The target is the toxin Doc.

Target sequence: MIGSKKEKSITQRRYSMEKFIVKRIIEIHDDIIKEYGGTSGLLTQGTLELLVYKVNREKDVFKQAALTLHTIAAQHPFFDGNKRTAFATAENILRDAGYYLHVDDDEVVNLMQKIAEYKCIVKTIEKWIREKAKATSGPIF

Starting design, a nanobody: QVQLVESGGGLVQAGGSLRLSCAASGSPLSKKSTGWYRQAPGKQRELVAAITIFGTLFYADSVKGRFTLSRDNAKNTVYLQMNSLKPEDTAVYYCNVGSSGSYWGQGTQVTVSS

The predicted pose of the binder on its target:
């Protein structure tokens, strides 16, 4: 069943739909490494702990996603797969709130590179997310 | 820039099925999020189903369990299988990809008669 006829994303894999916690981010990262290759490993657990603290205190889902993208992509808490893990985790947050990002791969790669180079602050990322997010119910804007 | 052609619409009785196709040229759909949208007369355009660049599937609540989105990368085509159709599914159906901006093609008409 590998191939184009059965689409299953990393974010469709049975991640916990409960509270945003460090274990959930690590599970997403492990799936990223399995799917795309690289070396598994967490370099800085404290980075993830601070991210979880900030996200759980933030009420705005688009800012939650932006904090996630920025923190993981810029601070590299993992050995490999930081950009993909950042994006998959942010998509998971948005999915739980009823949104998906309507984007292509090239613009995502470009944004993630700018974040990794510290050329894109959280507020700019949040604006980009709002522009690309589509609600999964109700009208589109 | 990607060019999209929607097809597969038509007239069908309630309870029937249709399969819509969104064929693309110019760029791989495997690298883009793709959404099926619909607009009934006098209504705003709404999302029906979407697939992200990572392959995550989303469905509107009104179509969950009845519609299935799939992607065939070899044919560079996204499909919407619509089963158990209801009169309220009557609309023009559009496909749209990420980075398309405000581009919307002509769409394909689906009419479900009671």
């Amino acid at each position: 069943m590998i191939g184009s006829k059965k689409e299953k994303s990393i974010t469709q894999r049975r991640y916990s739909m409960e509270k945003f916690i460090v274990k959930r981010i690590i599970e997403i990262h492990d799936d990223i490494i399995k799917e795309y290759g690289g070396t598994s490993g967490l370099l800085t657990q404290g980075t993830l702990e601070l991210l979880v603290y900030k996200v759980n205190r933030e009420k705005d889902v688009f800012k939650q996603a932006a904090l996630t993208l920025h923190t993981i992509a810029a601070q590299h808490p993992f050995f490999d797969g930081n950009k993909r893990t950042a994006f998959a985790t942010a998509e998971n947050i948005l999915r739980d709130a009823g949104y998906y990002l309507h984007v292509d791969d090239d613009e995502v790669v470009n944004l993630m590179q700018k974040i990794a180079e510290y050329k894109c602050i959280v507020k700019t990322i949040e604006k980009w997310i709002r522009e690309k997010a589509k609600a999964t119910s109700g009208p589109i804007f | 820039q990607v060019q999209l052609v929607e097809s597969g619409g038509g007239l069908v009785q309630a309870g029937g099925s249709l399969r819509l196709s969104c064929a693309a040229s110019g760029s791989p759909l495997s690298k883009k999020s793709t959404g099926w949208y619909r607009q009934a007369p006098g209504k705003q355009r709404e999302l029906v189903a979407a697939i992200t660049i990572f392959g995550t599937l989303f469905y509107a609540d009104s179509v969950k369990g009845r519609f299935t989105l799939s992607r065939d990368n070899a044919k560079n085509t996204v499909y919407l299988q619509m089963n158990s159709l209801k009169p309220e599914d009557t609309a023009v159906y559009y496909c749209n990809v990420g980075s398309s901006g405000s581009y919307w093609g002509q769409g394909t008409q689906v009419t479900v008669s009671s």

No measured affinities support the binding calls on this page; those calls, and the structures too, are computed predictions. Residues are counted straight along each chain as shown, not by an antibody numbering scheme.

The first candidate carried S33T + T56Q + F58K. In the starting design, S33 in CDR1 hydrogen-bonded to the target's H102 and V103. In CDR2, T56 sat at the edge of the target's E91, and F58 lay against R95, Y100 and T136. The combination is predicted to be deleterious, so the starting design remained the best design so far. The model did not settle on a dependable pose, so no new contacts can be read. F58K probably hurt by bringing a positive charge up to R95, but the three mutations were not separated.

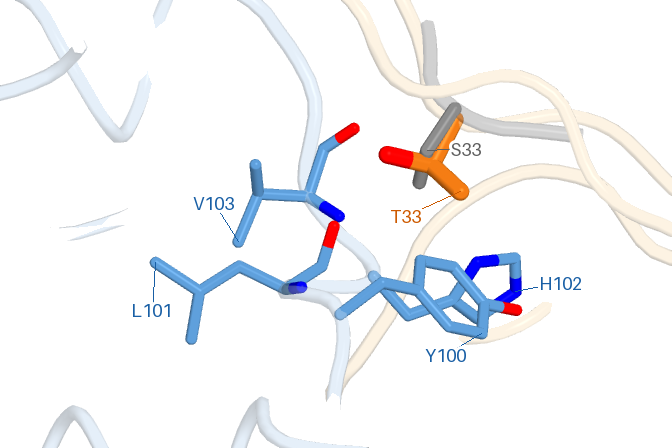
S33T, with the old side chain in gray, the new one in orange and the target's Y100, L101, H102 and V103 in blue, the variant laid onto the earlier design's pose. Each close-up shows one of several predicted models, with close polar atoms joined by dashes; some don't hold up in repeat predictions, and the text doesn't count them.

The second candidate was I53N, again on the starting design. I53, in CDR2, rested its greasy side chain against D104 and V108 of the target. The mutation is computed to be unfavorable and was not kept. Its pose was too uncertain to show what N53 touched. A likely reason is that asparagine is polar and gives up the greasy surface that isoleucine offered V108.

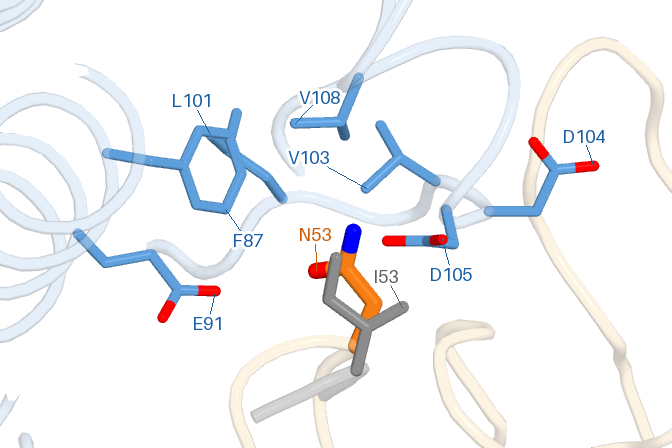
I53N beside the target's F87, V103, D104, D105 and V108, the variant laid onto the earlier design's pose.

Next came N96A in CDR3, where N96 made a hydrogen bond to the target's H102. The alanine version is a poorer predicted binder than the starting design, which stayed in place. Here too the model gave no reliable placement. Alanine's side chain cannot hydrogen-bond, so losing the link to H102 is the plausible cost.

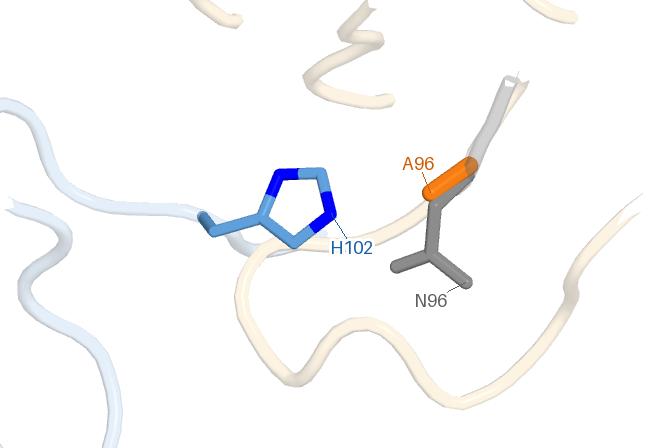
N96A beside the target's H102, the variant laid onto the earlier design's pose.

T34I followed, in CDR1. T34 had only marginal contact with H102 on the target. The mutation is predicted to destabilize the complex, and the starting design was retained. No trustworthy pose came out for I34, and the slight contact made by T34 does not explain the result.

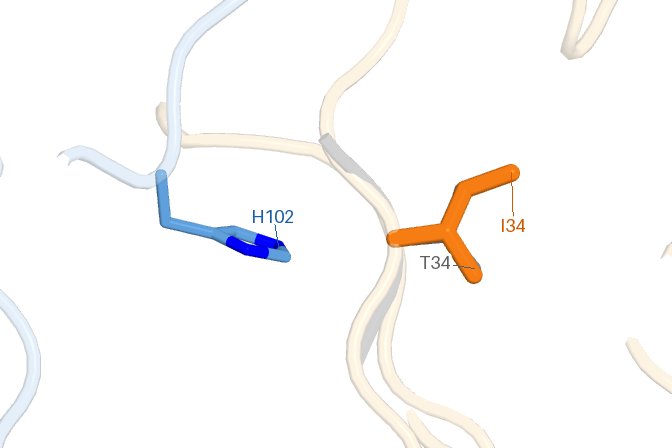
T34I beside the target's H102.

The next candidate combined K32Y + F54L + T56R. K32, in CDR1, formed a salt bridge with the target's D104; F54, in CDR2, sat on F87 and A88; T56 was at the fringe of E91. Together the mutations are computed to be unfavorable, and none was carried forward. The pose was again unreliable. K32Y removes the positive charge facing D104, which may well have cost something, but the trio does not show how much each change contributed.

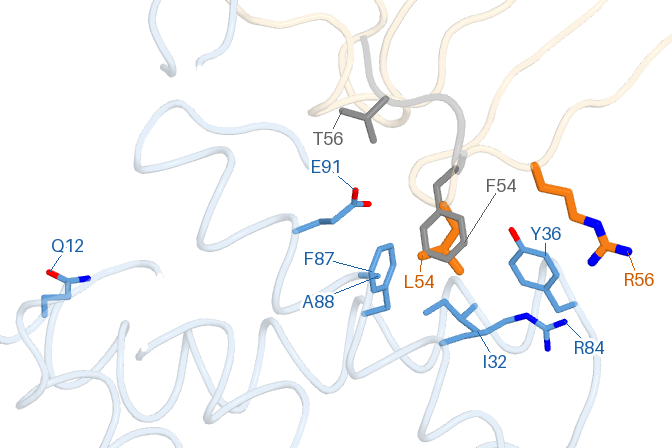
F54L and T56R beside the target's Y36, F87, A88 and E91.

A50I + G55Y + T56H changed CDR2 at three points. A50 lay against the target's Y100, G55 had no lasting contact, and T56 just reached E91. The candidate is predicted to be neutral, so the best design so far was unchanged. The pose shifted. I50 lost steady contact, while Y55 lay on Y36 and hydrogen-bonded to it through its backbone, and H56 sat against A88 and E91. Elsewhere F54 reached V108 and F58 reached E91, but K31 came away from D105 and S33 from H102. The new contacts may simply have offset the lost ones.

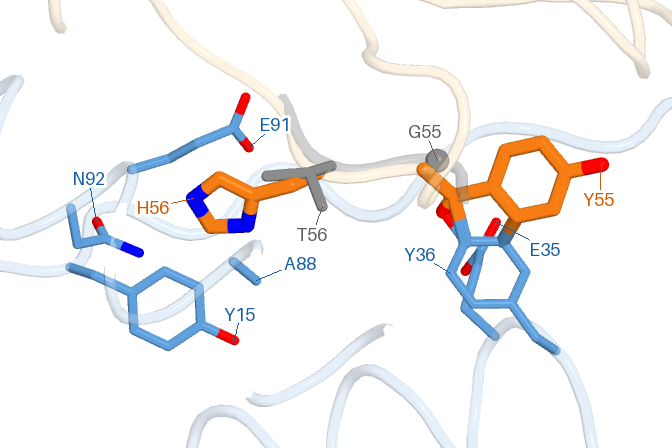
T56H and G55Y beside the target's Y36, A88 and E91, the old binder laid onto the new pose.

G98S was tried alone in CDR3, where the backbone of G98 hydrogen-bonded to the target's H102. It is computed to make no real difference, and the starting design stayed the reference. S98 kept that backbone bond, and its side chain added hydrogen bonds to V103 and D104. K31 also gained a salt bridge with D105. Against this, K32 lost its packing on D104, S33 its hydrogen bond to H102, and S99 its hydrogen bond to E107. As before, gains and losses may have cancelled.

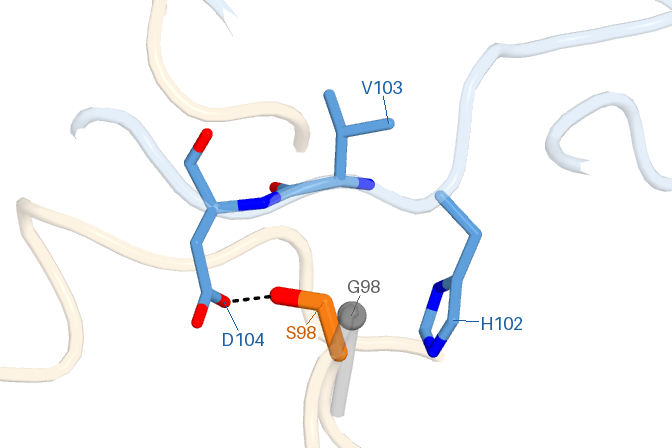
G98S beside the target's H102, V103 and D104.

A50T + I53S + L57K came next, still on the starting design. A50 touched Y100, I53 touched D104 and V108, and L57 had no steady partner on the target. The candidate is predicted to be neutral and was not adopted. The nanobody sat differently in this model: T50 met R95, S53 hydrogen-bonded to E91, and K57 came only to the edge of the target's D31. With a new pose and three mutations at once, the result says little about any one of them.

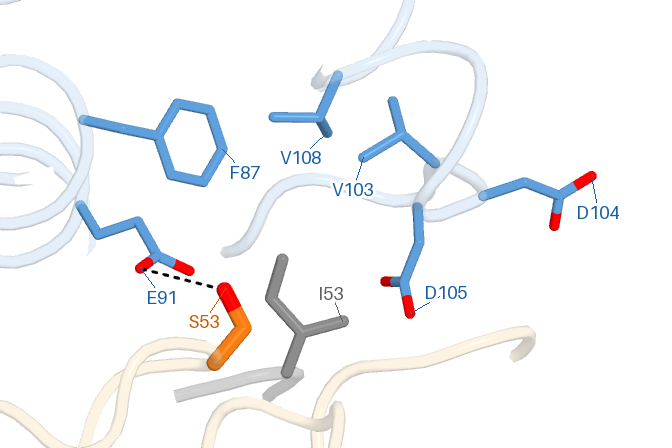
I53S beside the target's F87, E91, D104 and V108.

Another CDR2 set was F54L + L57T + F58Y. F54 sat on F87 and A88, L57 made no lasting contact, and F58 lay against R95, Y100 and T136. This candidate is a far better predicted binder than the starting design, and all three mutations were carried forward. L54 now touched I2 and Y36 as well as F87 and A88. T57 came near R95, and Y58 kept all three of F58's partners. With a shift in pose, T52 and T56 each gained a hydrogen bond to E91, and I53 reached I2, although S33 and Y37 lost some contacts. Leucine and tyrosine kept the greasy and aromatic character of the residues they replaced, which probably helped, but the credit cannot be divided among the three.

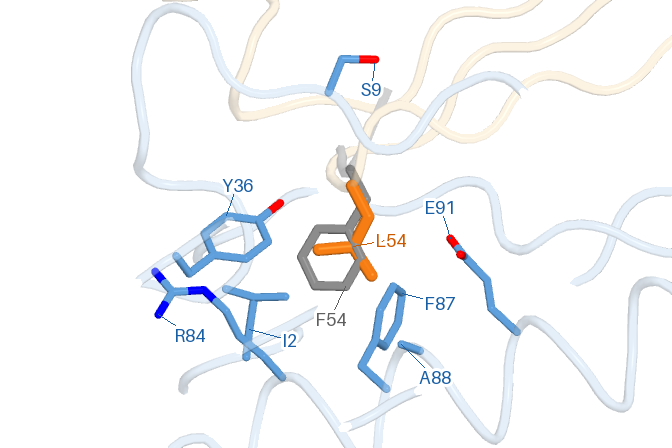
F54L beside the target's I2, Y36, F87 and A88.

T34I was then tried on this new background. T34 still had only a glancing contact with the target's H102. This time the mutation is predicted to be beneficial, and I34 joined the best design so far. I34 itself touched no more than T34 had. Around it, K31 gained a salt bridge with D106, S33 regained its hydrogen bond to H102, and Y37 regained one to Y100, while S99 lost contacts with V103, D104 and K132. The direct contacts do not explain the benefit, nor why the same mutation is computed to be unfavorable in the starting design. Its effect seems to depend on the surrounding residues.

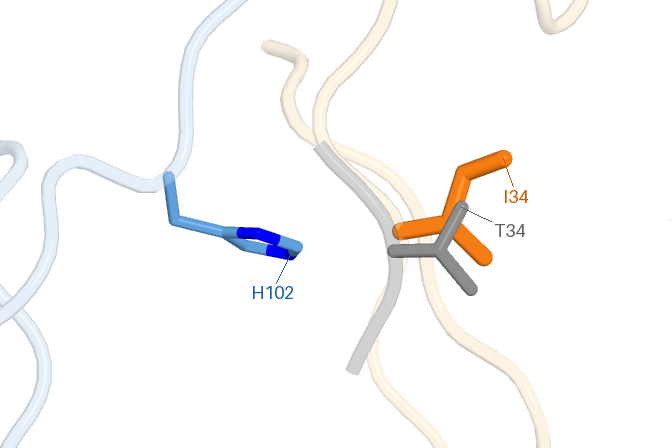
T34I beside the target's H102, in the later background.

The next candidate was I53S alone. By now I53 was surrounded by the target's I2, F87, V103, D105 and V108, and its backbone was hydrogen-bonded to that of S4. The mutation is predicted to be strongly deleterious and was dropped. No dependable pose was found. Serine is small and polar, so it probably could not fill the greasy surroundings that isoleucine occupied.

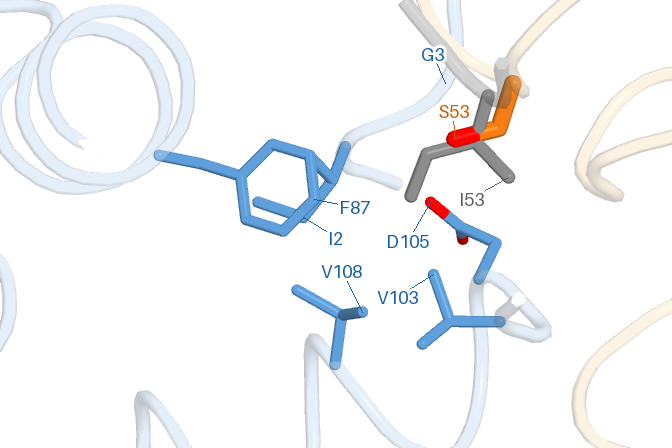
I53S beside the target's I2, F87, V103, D105 and V108, the variant laid onto the earlier design's pose.

L54E + T56R + G98A followed. L54 lay on I2, F87 and A88; T56 hydrogen-bonded to T11 and E91; the backbone of G98 hydrogen-bonded to H102. The set is computed to be highly unfavorable, and the best design so far did not change. Its pose could not be trusted. Putting glutamate's negative charge among greasy target residues is a likely cost, though the other two mutations may have contributed.

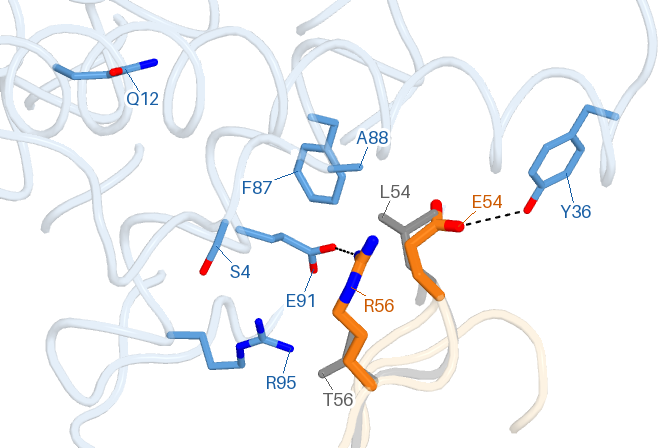
L54E and T56R beside the target's Y36, F87, A88, E91 and R95.

I51T + G55E + Y58M also fell in CDR2. I51 was at the margin of the target's E7, G55 ran close to S4, E7, S9 and Q12, and Y58 lay against R95, Y100 and T136. The candidate is a far poorer predicted binder, and nothing was kept from it. Without a reliable pose, its contacts are unknown. G55E would bring a negative charge towards E7, also negative, which may be part of the problem; the three were never tested apart.

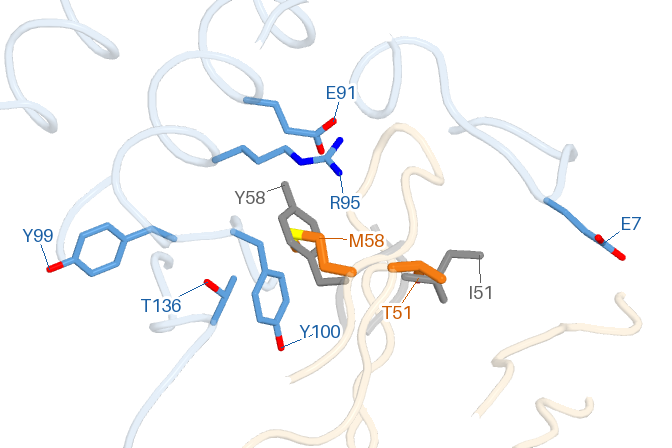
Y58M and I51T beside the target's E7, R95, Y100 and T136, the variant laid onto the earlier design's pose.

T56L tested one position alone. T56 hydrogen-bonded to the target's T11 and E91. The leucine version is predicted to destabilize the complex, so T56 stayed. L56 still lay against E91, but both hydrogen bonds were gone. I53 and S99 gained contact with D104, while K31 lost its salt bridge with D106. Leucine's side chain cannot hydrogen-bond, which probably makes it a poor partner for the charged E91.

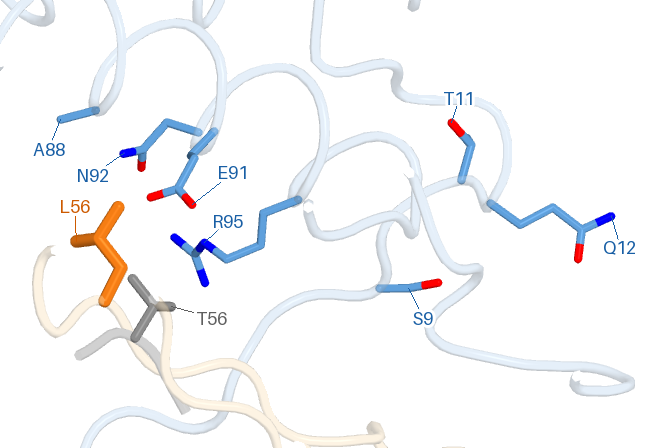
T56L beside the target's T11, Q12, E91 and R95.

S33K returned to CDR1, where S33 contacted H102 and hydrogen-bonded to both H102 and V103. The mutation is computed to be very unfavorable and went no further. The pose was not dependable. Lysine is much longer than serine, and probably too large for this close-fitting spot.

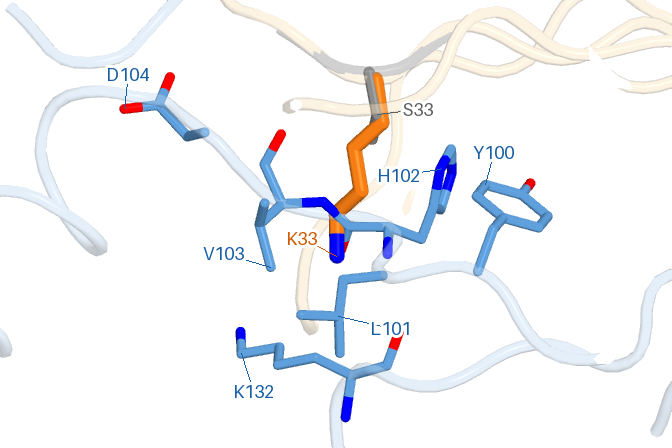
S33K beside the target's H102, V103, D104 and K132, the variant laid onto the earlier design's pose.

S33Q changed the same serine, with the same H102 and V103 contacts at stake. It too is a far poorer predicted binder, and S33 was kept. Again no firm pose emerged. Glutamine is uncharged and can hydrogen-bond, so its extra size is the likelier difficulty.

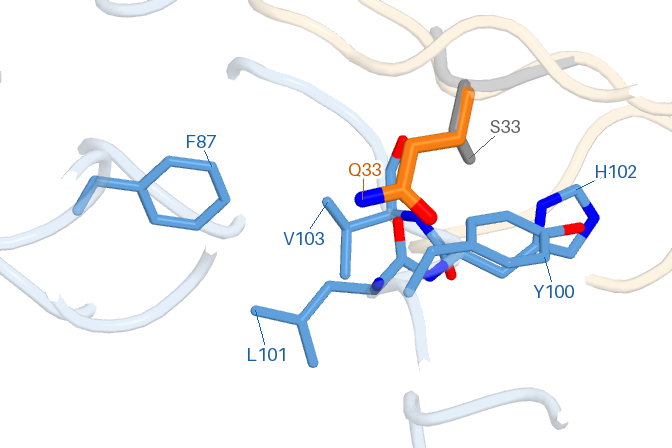
S33Q beside the target's F87, Y100, H102 and V103, the variant laid onto the earlier design's pose.

The next candidate joined L54Q + T56M + N96D. L54 covered I2, F87 and A88, T56 hydrogen-bonded to T11 and E91, and N96 hydrogen-bonded to H102. The combination is predicted to be strongly deleterious, leaving the best design so far as it was. Q54 kept only F87. M56 touched E91 and R95 without a hydrogen bond, and D96 preserved the bond to H102. I53 gained D104, but K31 lost its salt bridge with D106. The reduced greasy contact at position 54 may have mattered, but the set does not isolate it.

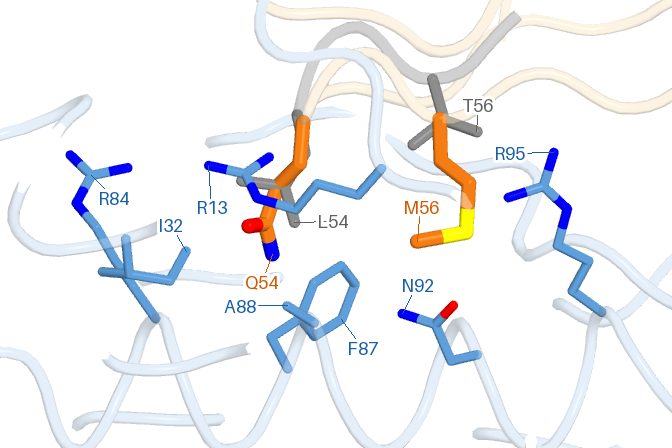
L54Q and T56M beside the target's F87, A88 and R95.

The last candidate was T56H, at the position where T56 hydrogen-bonded to T11 and E91. It is predicted to stabilize the complex, and H56 was carried forward. H56 kept a hydrogen bond to E91 and added contact with Q12, though the bond to T11 was lost. D72, in the framework, also came near E7, placing two negative charges close together. The histidine ring is larger than threonine's side chain and can still hydrogen-bond, a reasonable explanation for the gain.

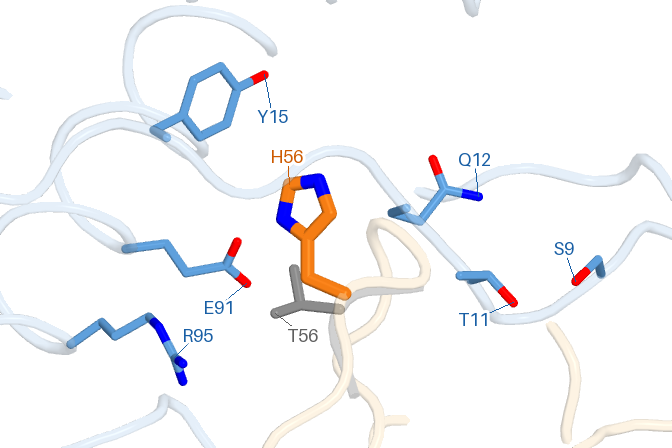
T56H beside the target's T11, Q12, E91 and R95.

The overall best was therefore the starting design with T34I + F54L + T56H + L57T + F58Y. It is a far better predicted binder than the start, though confidence in its modelled interface is only moderate.

Final design: QVQLVESGGGLVQAGGSLRLSCAASGSPLSKKSIGWYRQAPGKQRELVAAITILGHTYYADSVKGRFTLSRDNAKNTVYLQMNSLKPEDTAVYYCNVGSSGSYWGQGTQVTVSS

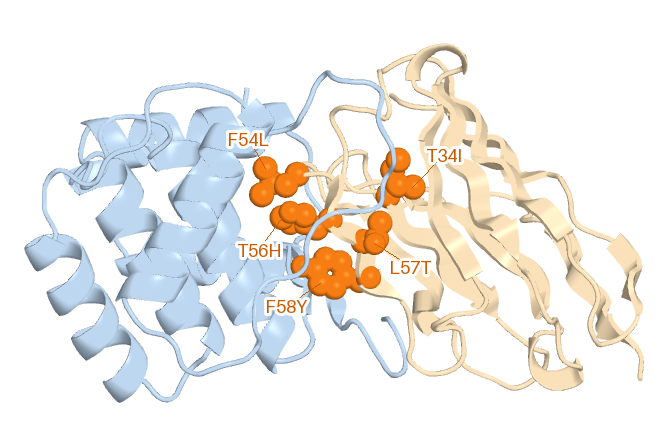
The whole final complex, with the target in pale blue, the binder in pale orange, and the side chains that differ from the start as orange spheres.

What the predictions favor against Doc is a greasy center with polar and charged contacts around it. Position 53 wants a greasy side chain such as isoleucine, near the target's I2, F87 and V108. Asparagine and serine were unfavorable there on their own, and serine was neutral only alongside two other mutations in a different pose. Position 54 also appears to want a greasy residue, over F87 and A88; glutamate and glutamine appeared only in deleterious sets. Leucine replaced phenylalanine in the favorable set, but was never tested alone.

Position 58 seems to need an aromatic ring against R95, Y100 and T136. Phenylalanine and tyrosine both served, whereas lysine and methionine came only in unfavorable combinations. At position 56, the best predicted choice was histidine, which can both touch and hydrogen-bond to E91; leucine, which cannot hydrogen-bond, was poorer.

In CDR1, position 33 favors the small, polar serine beside H102 and V103. Lysine and glutamine were strongly unfavorable, and threonine failed only as part of a set. Lysines at 31 and 32 suit the acidic stretch D104 to D106, though only K32 was mutated, and never alone. In CDR3, asparagine at 96 is favored for its hydrogen bond to H102, and position 98 tolerated serine in the starting design.

The predictions advise against polar replacements at 53, bulk at 33, and negative charge near E7, where D72 already sits close. They also advise retesting a mutation when its surroundings change, as T34I showed.